Client: The target is a DUF6673 domain-containing protein from Amedibacillus dolichus. What chemical problem does its site pose?

Consultant: The site is mostly helical and mixes greasy side chains with charged and polar ones, so a binder has to cover the former without stranding the latter. Every structure and binding outcome here is computed rather than measured.

Client: The target sequence is: MSQFKIPQWEVNGMKLPFDFDDADTMDRYMEAIMQLQEDAKNIATEGTRADEIRSYCALFDKMYDHIFGAGTADKIFEGRKNIRLYDKTYDDFIGFVKRCRMQTQQAMMNKVNKYSGKRNQQKRNFH

The starting binder, an 88-residue miniprotein, is: MSAEEEKLERVKDYFRLLSKISSDFFDDDLLKEVYERVSKAKNPEDLLEVLNFIRGESEKGEGFDSEEKRKFLSQMFKLLLELLEKAQ

Here is the predicted structure of the unmutated complex.
Amino acid sequence: MSQFKIPQWEVNGMKLPFDFDDADTMDRYMEAIMQLQEDAKNIATEGTRADEIRSYCALFDKMYDHIFGAGTADKIFEGRKNIRLYDKTYDDFIGFVKRCRMQTQQAMMNKVNKYSGKRNQQKRNFH
Amino acid sequence: MSAEEEKLERVKDYFRLLSKISSDFFDDDLLKEVYERVSKAKNPEDLLEVLNFIRGESEKGEGFDSEEKRKFLSQMFKLLLELLEKAQ
């Protein structure tokens, strides 16, 4: 089977494949976001600060595990439940995803420019 | 901070998180505006104004370019309303 290059998100010494052009990957990403929304219905509005931190981190743990597979969050965070760590990691993940999206958009724009340039070059008047 | 104020702050934090993540996923200006409004909210009245903004944009129908985004935003509206009622 031939291999094609799939973008890899590099985090905590791991390389996690994320293909913005793959339908199954986008389905898992959508499902993760919908699950996060569902879990928010049951957020802890009471409890200790530690309970709040654990609830916050759990939302992300489930998101990464949905996208990349069970146990992924444990490997990324190594059991640490720290809001600043989770926020920084999410920002890094989204930066990676946005770069993937931009590459897809740039490829599409290049196609549009190629066709537009060819069409304009074909118009001439001869006398 | 009172127990009621702590509940409201937790509701705001979770809704801010949800708004951020959805705006990142859809890469959508409307959802970015929701995120910004939630981030600036300081009291329940501000959050009710966010609800009114979401409802108004929903009723226009012009800010949605996919069925998935429309469904997600509708569910966000219902969730925020439920959480605010729970916190009060």

The residues I ask about are the binder's, and their partners are the target's. The baseline means the best design so far.

Take tryptophan in place of Asp24 and histidine in place of Gln75. Asp24, in helix 1, hydrogen-bonds to Tyr90 and contacts Ile94, while Gln75, in helix 4, grazes Met34 and Gln37. Is binding lower or higher?

Consultant: Much lower, by prediction, with no reliable binding arrangement. Tryptophan may be too bulky there, though histidine could share the blame. Neither mutation is kept.

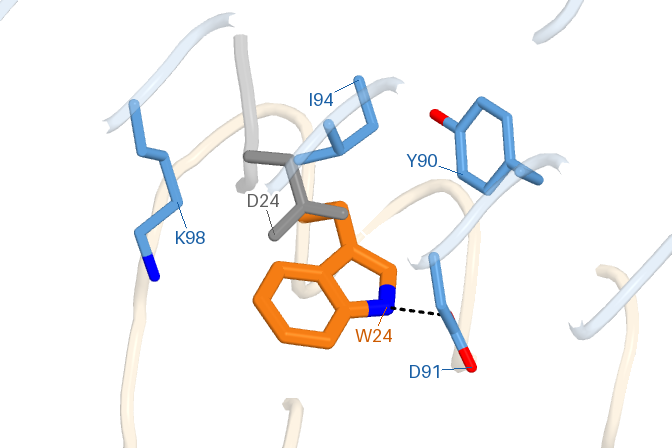
Tryptophan in place of Asp24 near target Tyr90, Asp91 and Ile94, with the old side chain gray, the new one orange and target residues blue. Each close-up shows one of several predicted models, with close polar atoms joined by dashes; some don't hold up in repeat predictions, and the text doesn't count them.

Client: Does binding survive glutamate in place of Arg10, arginine in place of Lys20, methionine in place of Phe26 and arginine in place of Lys86? Arg10 forms a salt bridge with Glu52, and Lys20 with Asp91. Phe26 rests on Met30, and Lys86 brushes Lys41 and Ile43.

Consultant: No, it is predicted to weaken sharply, and no dependable complex emerges. Glu10 may be repelled by the target's Glu46 and Glu52, but it is not tested alone. The baseline stands.

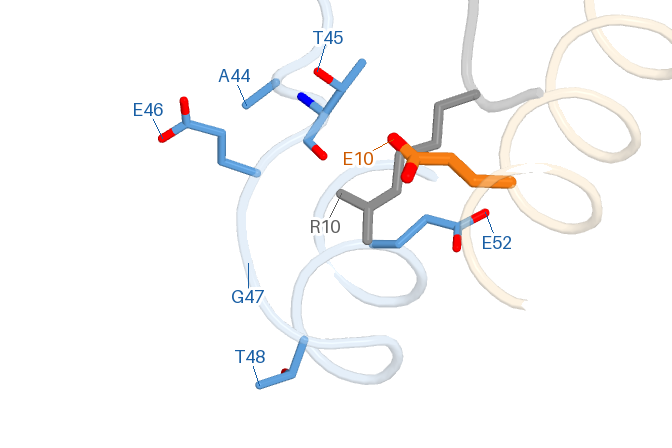
Glutamate in place of Arg10, with target Thr45, Glu46 and Glu52.

Client: What is the expected effect of alanine in place of Asp24, the partner of Tyr90, and glutamine in place of the peripheral Lys86?

Consultant: They are expected to diminish binding, so both are dropped. Ala24 touches Ile33, and Gln86 has no lasting partner. The binder shifts, and its Ile21 leaves the target's Ile33 and Phe60. Losing the aspartate's hydrogen bond may contribute in this setting.

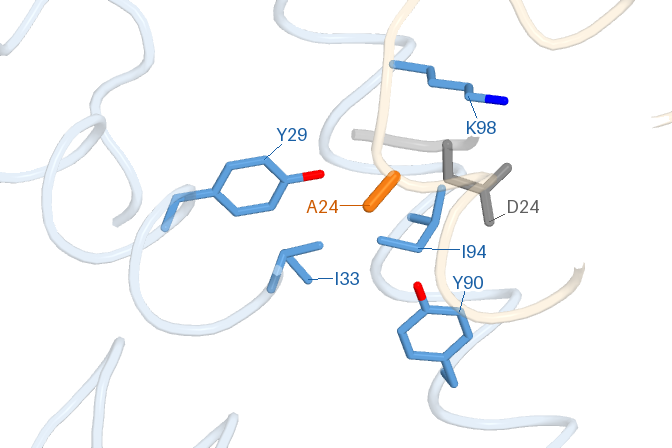
Alanine in place of Asp24, with target Ile33, Tyr90 and Ile94.

Client: In helix 4, Met76 skims Gln37, and Leu79 lies against Ala40 and Lys41. Is a variant with serine in place of Met76 and isoleucine in place of Leu79 a better binder?

Consultant: Yes, it is the better binder in the predictions and becomes the baseline. Ser76 hydrogen-bonds to Gln37, and Ile79 meets Gln37 and Lys41. The binder shifts, bringing its Tyr14 against the target's Lys41 and breaking the Arg10 salt bridge. A closer fit around the target's Gln37 may explain the gain.

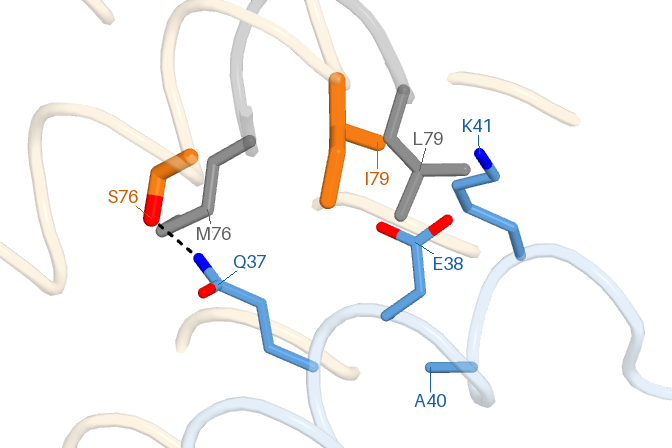
Isoleucine in place of Leu79 and serine in place of Met76, with target Gln37, Ala40 and Lys41.

Client: Is binding gained or reduced with isoleucine in place of Phe64 and asparagine in place of Leu83? Phe64, in a loop, touches Gln105 and Met108, while Leu83 has no regular partner.

Consultant: Gained, as modelled, and both carry forward. Ile64 keeps those neighbors and adds the target's Phe20, Arg101 and Thr104, while Asn83 stays free. A compact branched side chain may nestle better than a flat ring, though the mutations are not separated.

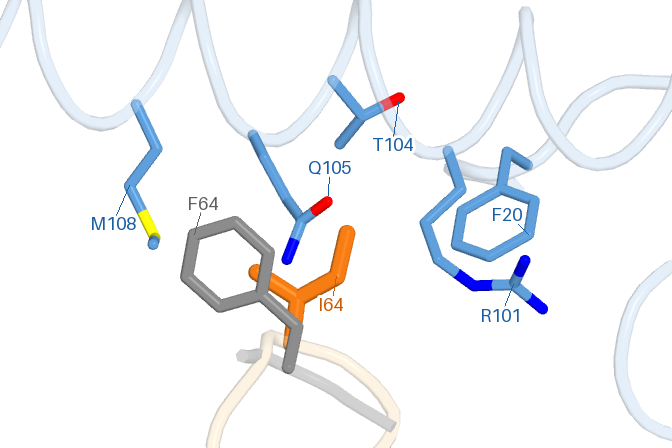
Isoleucine in place of Phe64, with target Phe20, Arg101, Thr104, Gln105 and Met108.

Client: Glu68 rests on Met30, and Gln75 now contacts Met34 and hydrogen-bonds to its backbone. Is binding lower or higher with aspartate in place of Glu68 and lysine in place of Gln75?

Consultant: Predicted binding is higher, making this the baseline. Asp68 stays on Met30. Lys75 runs along Met34 and Gln37 and forms a salt bridge with Glu38. Lysine plausibly suits this spot because its carbon chain covers methionine while its tip reaches the acid.

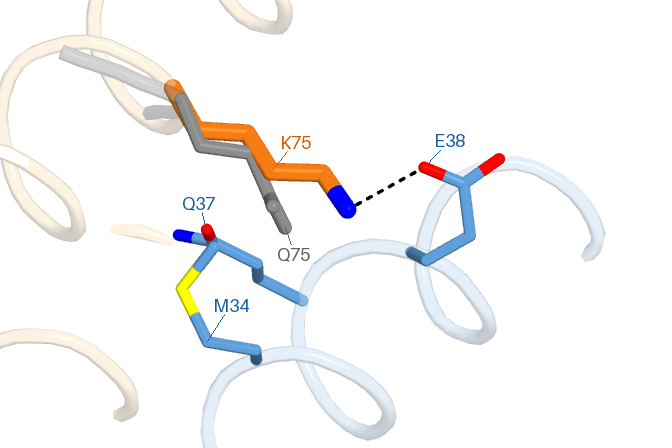
Lysine in place of Gln75, with target Met34, Gln37 and Glu38.

Client: Does binding survive methionine in place of Leu17, glutamate in place of Lys20, leucine in place of Lys71 and isoleucine in place of Phe72? Leu17 touches Ala40 and Tyr56, Lys20 pairs with Asp91, Lys71 grazes Met34, and Phe72 covers Met30, Ile33, Met34 and Gln37.

Consultant: No, predicted binding falls steeply and the binder has no trustworthy placement. Glu20 would face the target's Asp87 and Asp91, making repulsion one suspect. None is retained.

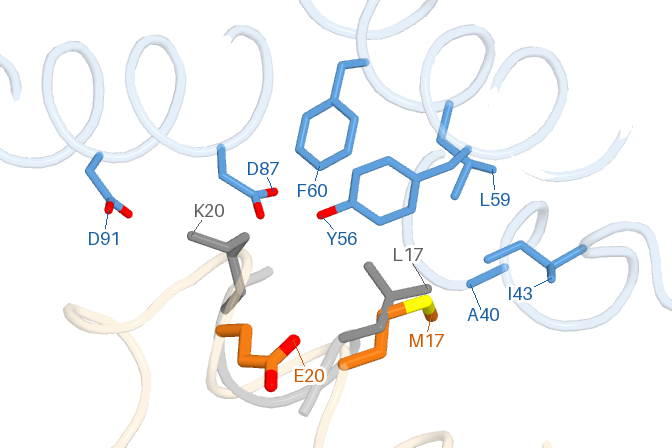
Methionine in place of Leu17 and glutamate in place of Lys20, with target Tyr56, Asp87 and Asp91.

Client: What should I expect from glycine in place of both Asp24 and Phe72, arginine in place of Lys69 and glutamate in place of Ser76? Asp24 now hydrogen-bonds to Tyr29, touches Ile94 and pairs with Arg101. Phe72 covers the Met30 patch, Lys69 is unengaged, and Ser76 now only skims Gln37.

Consultant: They are expected to enhance binding, and this variant becomes the baseline. Gly24 and Gly72 make backbone hydrogen bonds to Arg101 and Gln37, respectively. The binder's Ser22 also bonds to Gln37, and its Glu82 pairs with Lys41. Glu76 hardly engages, and Arg69 sits near the like-charged Arg101. Removing side chains may let the helices approach more closely, but no single mutation can take the credit.

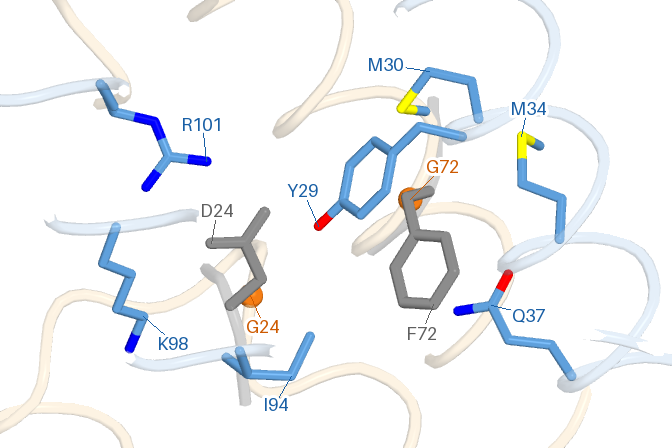
Glycine in place of Asp24 and Phe72, with target Tyr29, Met30, Gln37 and Arg101.

Client: Lys20 lies against Asp87 and Tyr90 and pairs with Asp91, while the loop residue Asp27 brushes Lys98. Do methionine in place of Lys20 and tryptophan in place of Asp27 make a better binder?

Consultant: No, a far poorer one by prediction, without a credible complex, so the baseline holds. Methionine cannot form the salt bridge. Arginine, glutamate and methionine at 20 all appear in losing variants, suggesting that lysine's shape and charge both matter, although each comes with other mutations.

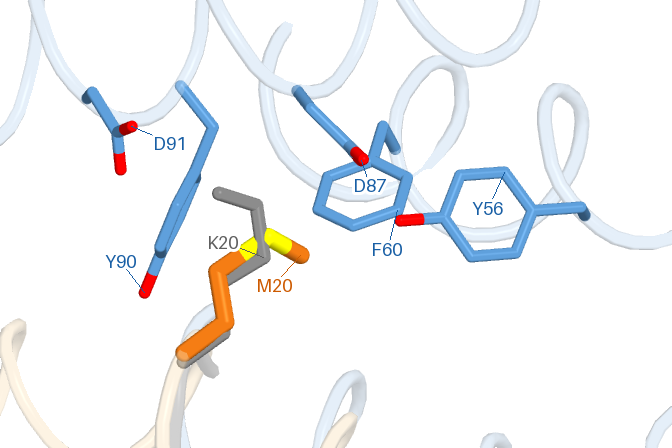
Methionine in place of Lys20, with target Asp87, Tyr90 and Asp91.

Client: Is binding gained or reduced with glutamine in place of Asp65 and alanine in place of Lys75? Asp65 touches Phe20 and pairs with Arg101, and Lys75 pairs with Glu38.

Consultant: Greatly reduced, as computed, and both are discarded. Gln65 disengages, Ala75 only grazes Met34 and Gln37, and the binder's Ile64 leaves the target's Phe20, Arg101 and Thr104. The lost salt bridges probably help anchor the loop and helix 4.

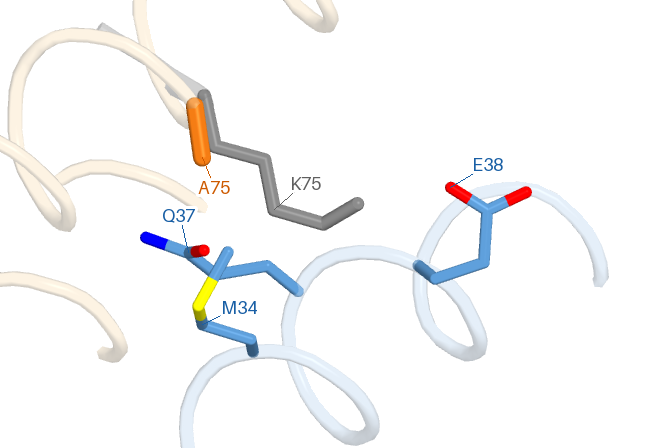
Alanine in place of Lys75, with target Met34, Gln37 and Glu38.

Client: Leu17 rests on Tyr56, and Arg69 is near Arg101. Is binding lower or higher with arginine in place of Leu17 and lysine in place of Arg69?

Consultant: Far lower in the prediction, with no settled arrangement, so neither stays. Earlier baselines tolerate Lys69, which points suspicion at position 17. Since methionine there also features in a loss, leucine's compact hydrophobic shape may be what fits.

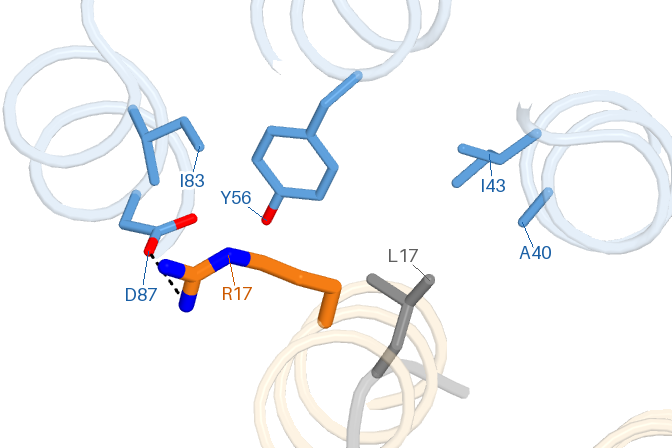
Arginine in place of Leu17, with target Ala40, Tyr56 and Asp87.

Client: Does binding survive glutamine in place of Asp27, at the fringe by Lys98, and lysine in place of Ile79, which contacts Gln37 and Lys41?

Consultant: No, it is predicted to weaken severely, leaving the binder's position uncertain. Lys79 would bring positive charge beside the target's Lys41, and Gln27 removes negative charge near Lys98. Either could hurt, and the baseline is unchanged.

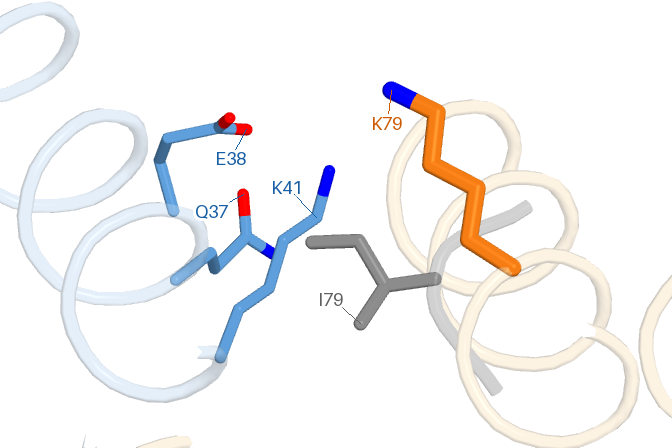
Lysine in place of Ile79, overlaid on the baseline complex, with target Gln37, Glu38 and Lys41.

Client: What is the expected effect of serine in place of Tyr14, which lies on Ala40 and Lys41, and lysine in place of Glu62, a loop residue with no stable partner?

Consultant: They are expected to diminish binding greatly and are set aside. Neither new residue holds a contact, and the binder's Ile64 again loses much of its packing. Serine is probably too small to replace the ring, though Lys62 may be disturbing the loop.

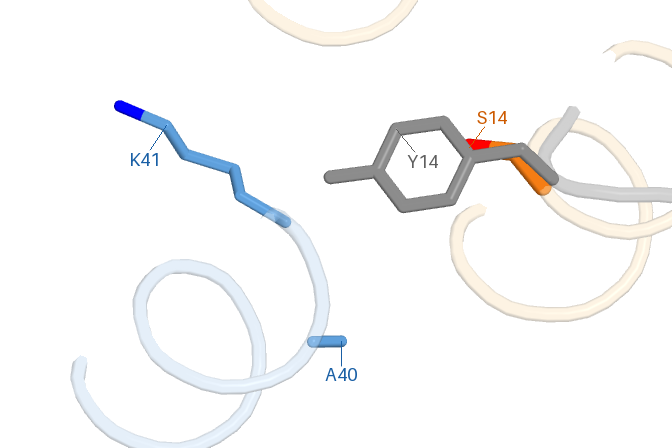
Serine in place of Tyr14, with target Ala40 and Lys41.

Client: Gly24 bonds through its backbone to Arg101, and Asp68 touches Met30. Do aspartate in place of Gly24 and glutamate in place of Asp68, both starting residues, give a better binder?

Consultant: No, the modelled binder is much poorer, and the baseline remains. Asp24 regains Tyr29, Ile94 and its salt bridge with Arg101, but Glu68 loses Met30, and the binder's Ile64 slips off the target's Phe20, Arg101 and Thr104. An added salt bridge apparently does not compensate for the lost packing.

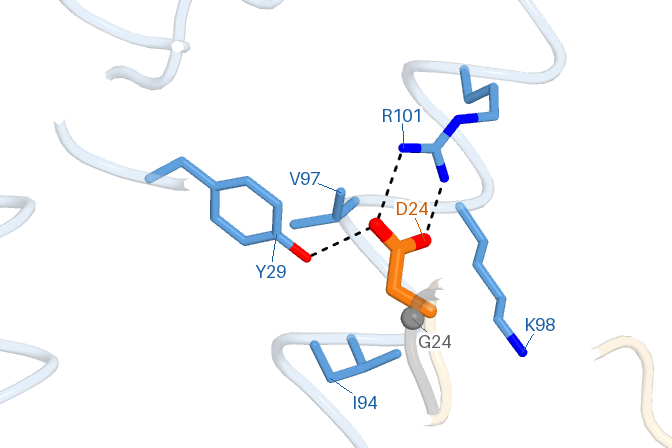
Aspartate in place of Gly24, with target Tyr29, Ile94 and Arg101.

Client: Is binding gained or reduced with glutamate in place of Asp68, beside Met30, and aspartate in place of Glu76, which skims Gln37?

Consultant: Heavily reduced, by prediction, with no convincing complex, so both are rejected. Glu68 is common to this variant and the previous one, hinting that this baseline needs the shorter acid, though the contacts do not show why.

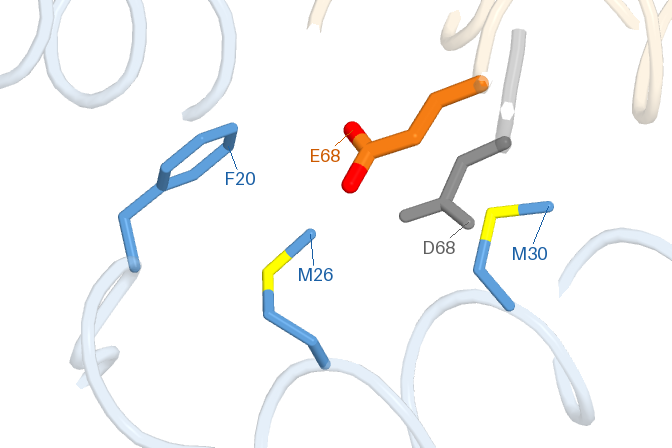
Glutamate in place of Asp68, overlaid on the baseline complex, with target Phe20, Met26 and Met30.

Client: Asp28, in helix 2, pairs with Lys98, and the loop's Gly63 grazes Gln105. Is binding lower or higher with histidine in place of Asp28 and tryptophan in place of Gly63?

Consultant: Predicted binding is much lower, and no reliable placement is found. Histidine would give up the salt bridge, and tryptophan may crowd or distort the loop. Neither carries forward.

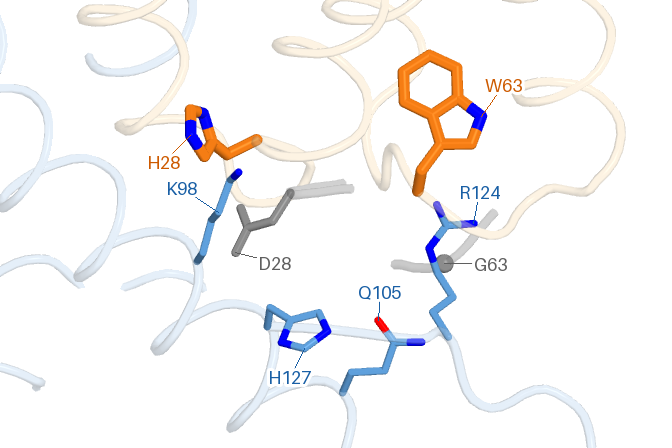
Histidine in place of Asp28 and tryptophan in place of Gly63, overlaid on the baseline complex, with target Lys98 and Gln105.

Client: Does binding survive serine in place of Leu18, which lies against Gln37, and valine in place of Arg69, near Arg101?

Consultant: No, it is computed to weaken drastically, with no well-defined complex, and the baseline stays. Valine should relieve the like-charge contact, so lost packing at 18 is a plausible cause, unless Arg69 helps in a way the contacts do not reveal.

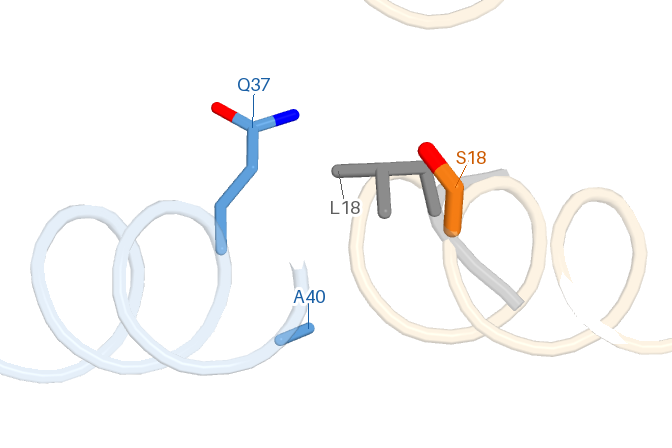
Serine in place of Leu18, with target Gln37 and Ala40.

Client: Which design is best overall?

Consultant: The variant that introduces the glycines, with a confidently modelled interface and predicted binding far better than the start. It carries Gly24, Ile64, Asp68, Arg69, Gly72, Lys75, Glu76, Ile79 and Asn83.

Its sequence is: MSAEEEKLERVKDYFRLLSKISSGFFDDDLLKEVYERVSKAKNPEDLLEVLNFIRGESEKGEGIDSEDRRKGLSKEFKILLENLEKAQ

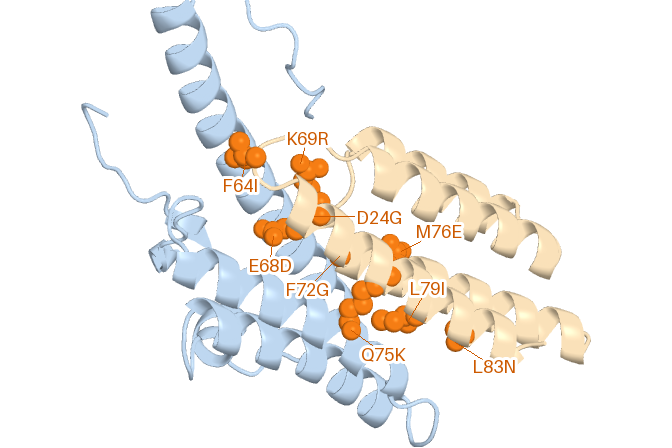
The final complex, with the target pale blue, the binder pale orange and side chains that differ from the start as orange spheres.

Client: What does this target want from a binder?

Consultant: The predictions favor hydrophobic packing flanked by matched charges, though the mutations come in groups, so each preference is an inference. In helix 1, they favor Tyr14, Leu17, Leu18, Ile21 and Phe25 against the target's surface from Met30 to Lys41 and its Tyr56. Branched Ile64 suits the patch around the target's Phe20 and Met108, and Ile79 suits Gln37 and Lys41. Glycines at 24 and 72 allow backbone hydrogen bonds, and short Asp68 sits by Met30.

For charge, they favor binder Lys20 and Lys75 opposite target Asp91 and Glu38, and binder Asp28, Asp65 and Glu82 opposite target Lys98, Arg101 and Lys41. They disfavor removing or reversing those charges, putting bulk at 24 or 63, lengthening 68, placing positive charge at 17 or 79, and shrinking 14 or 18 to serine.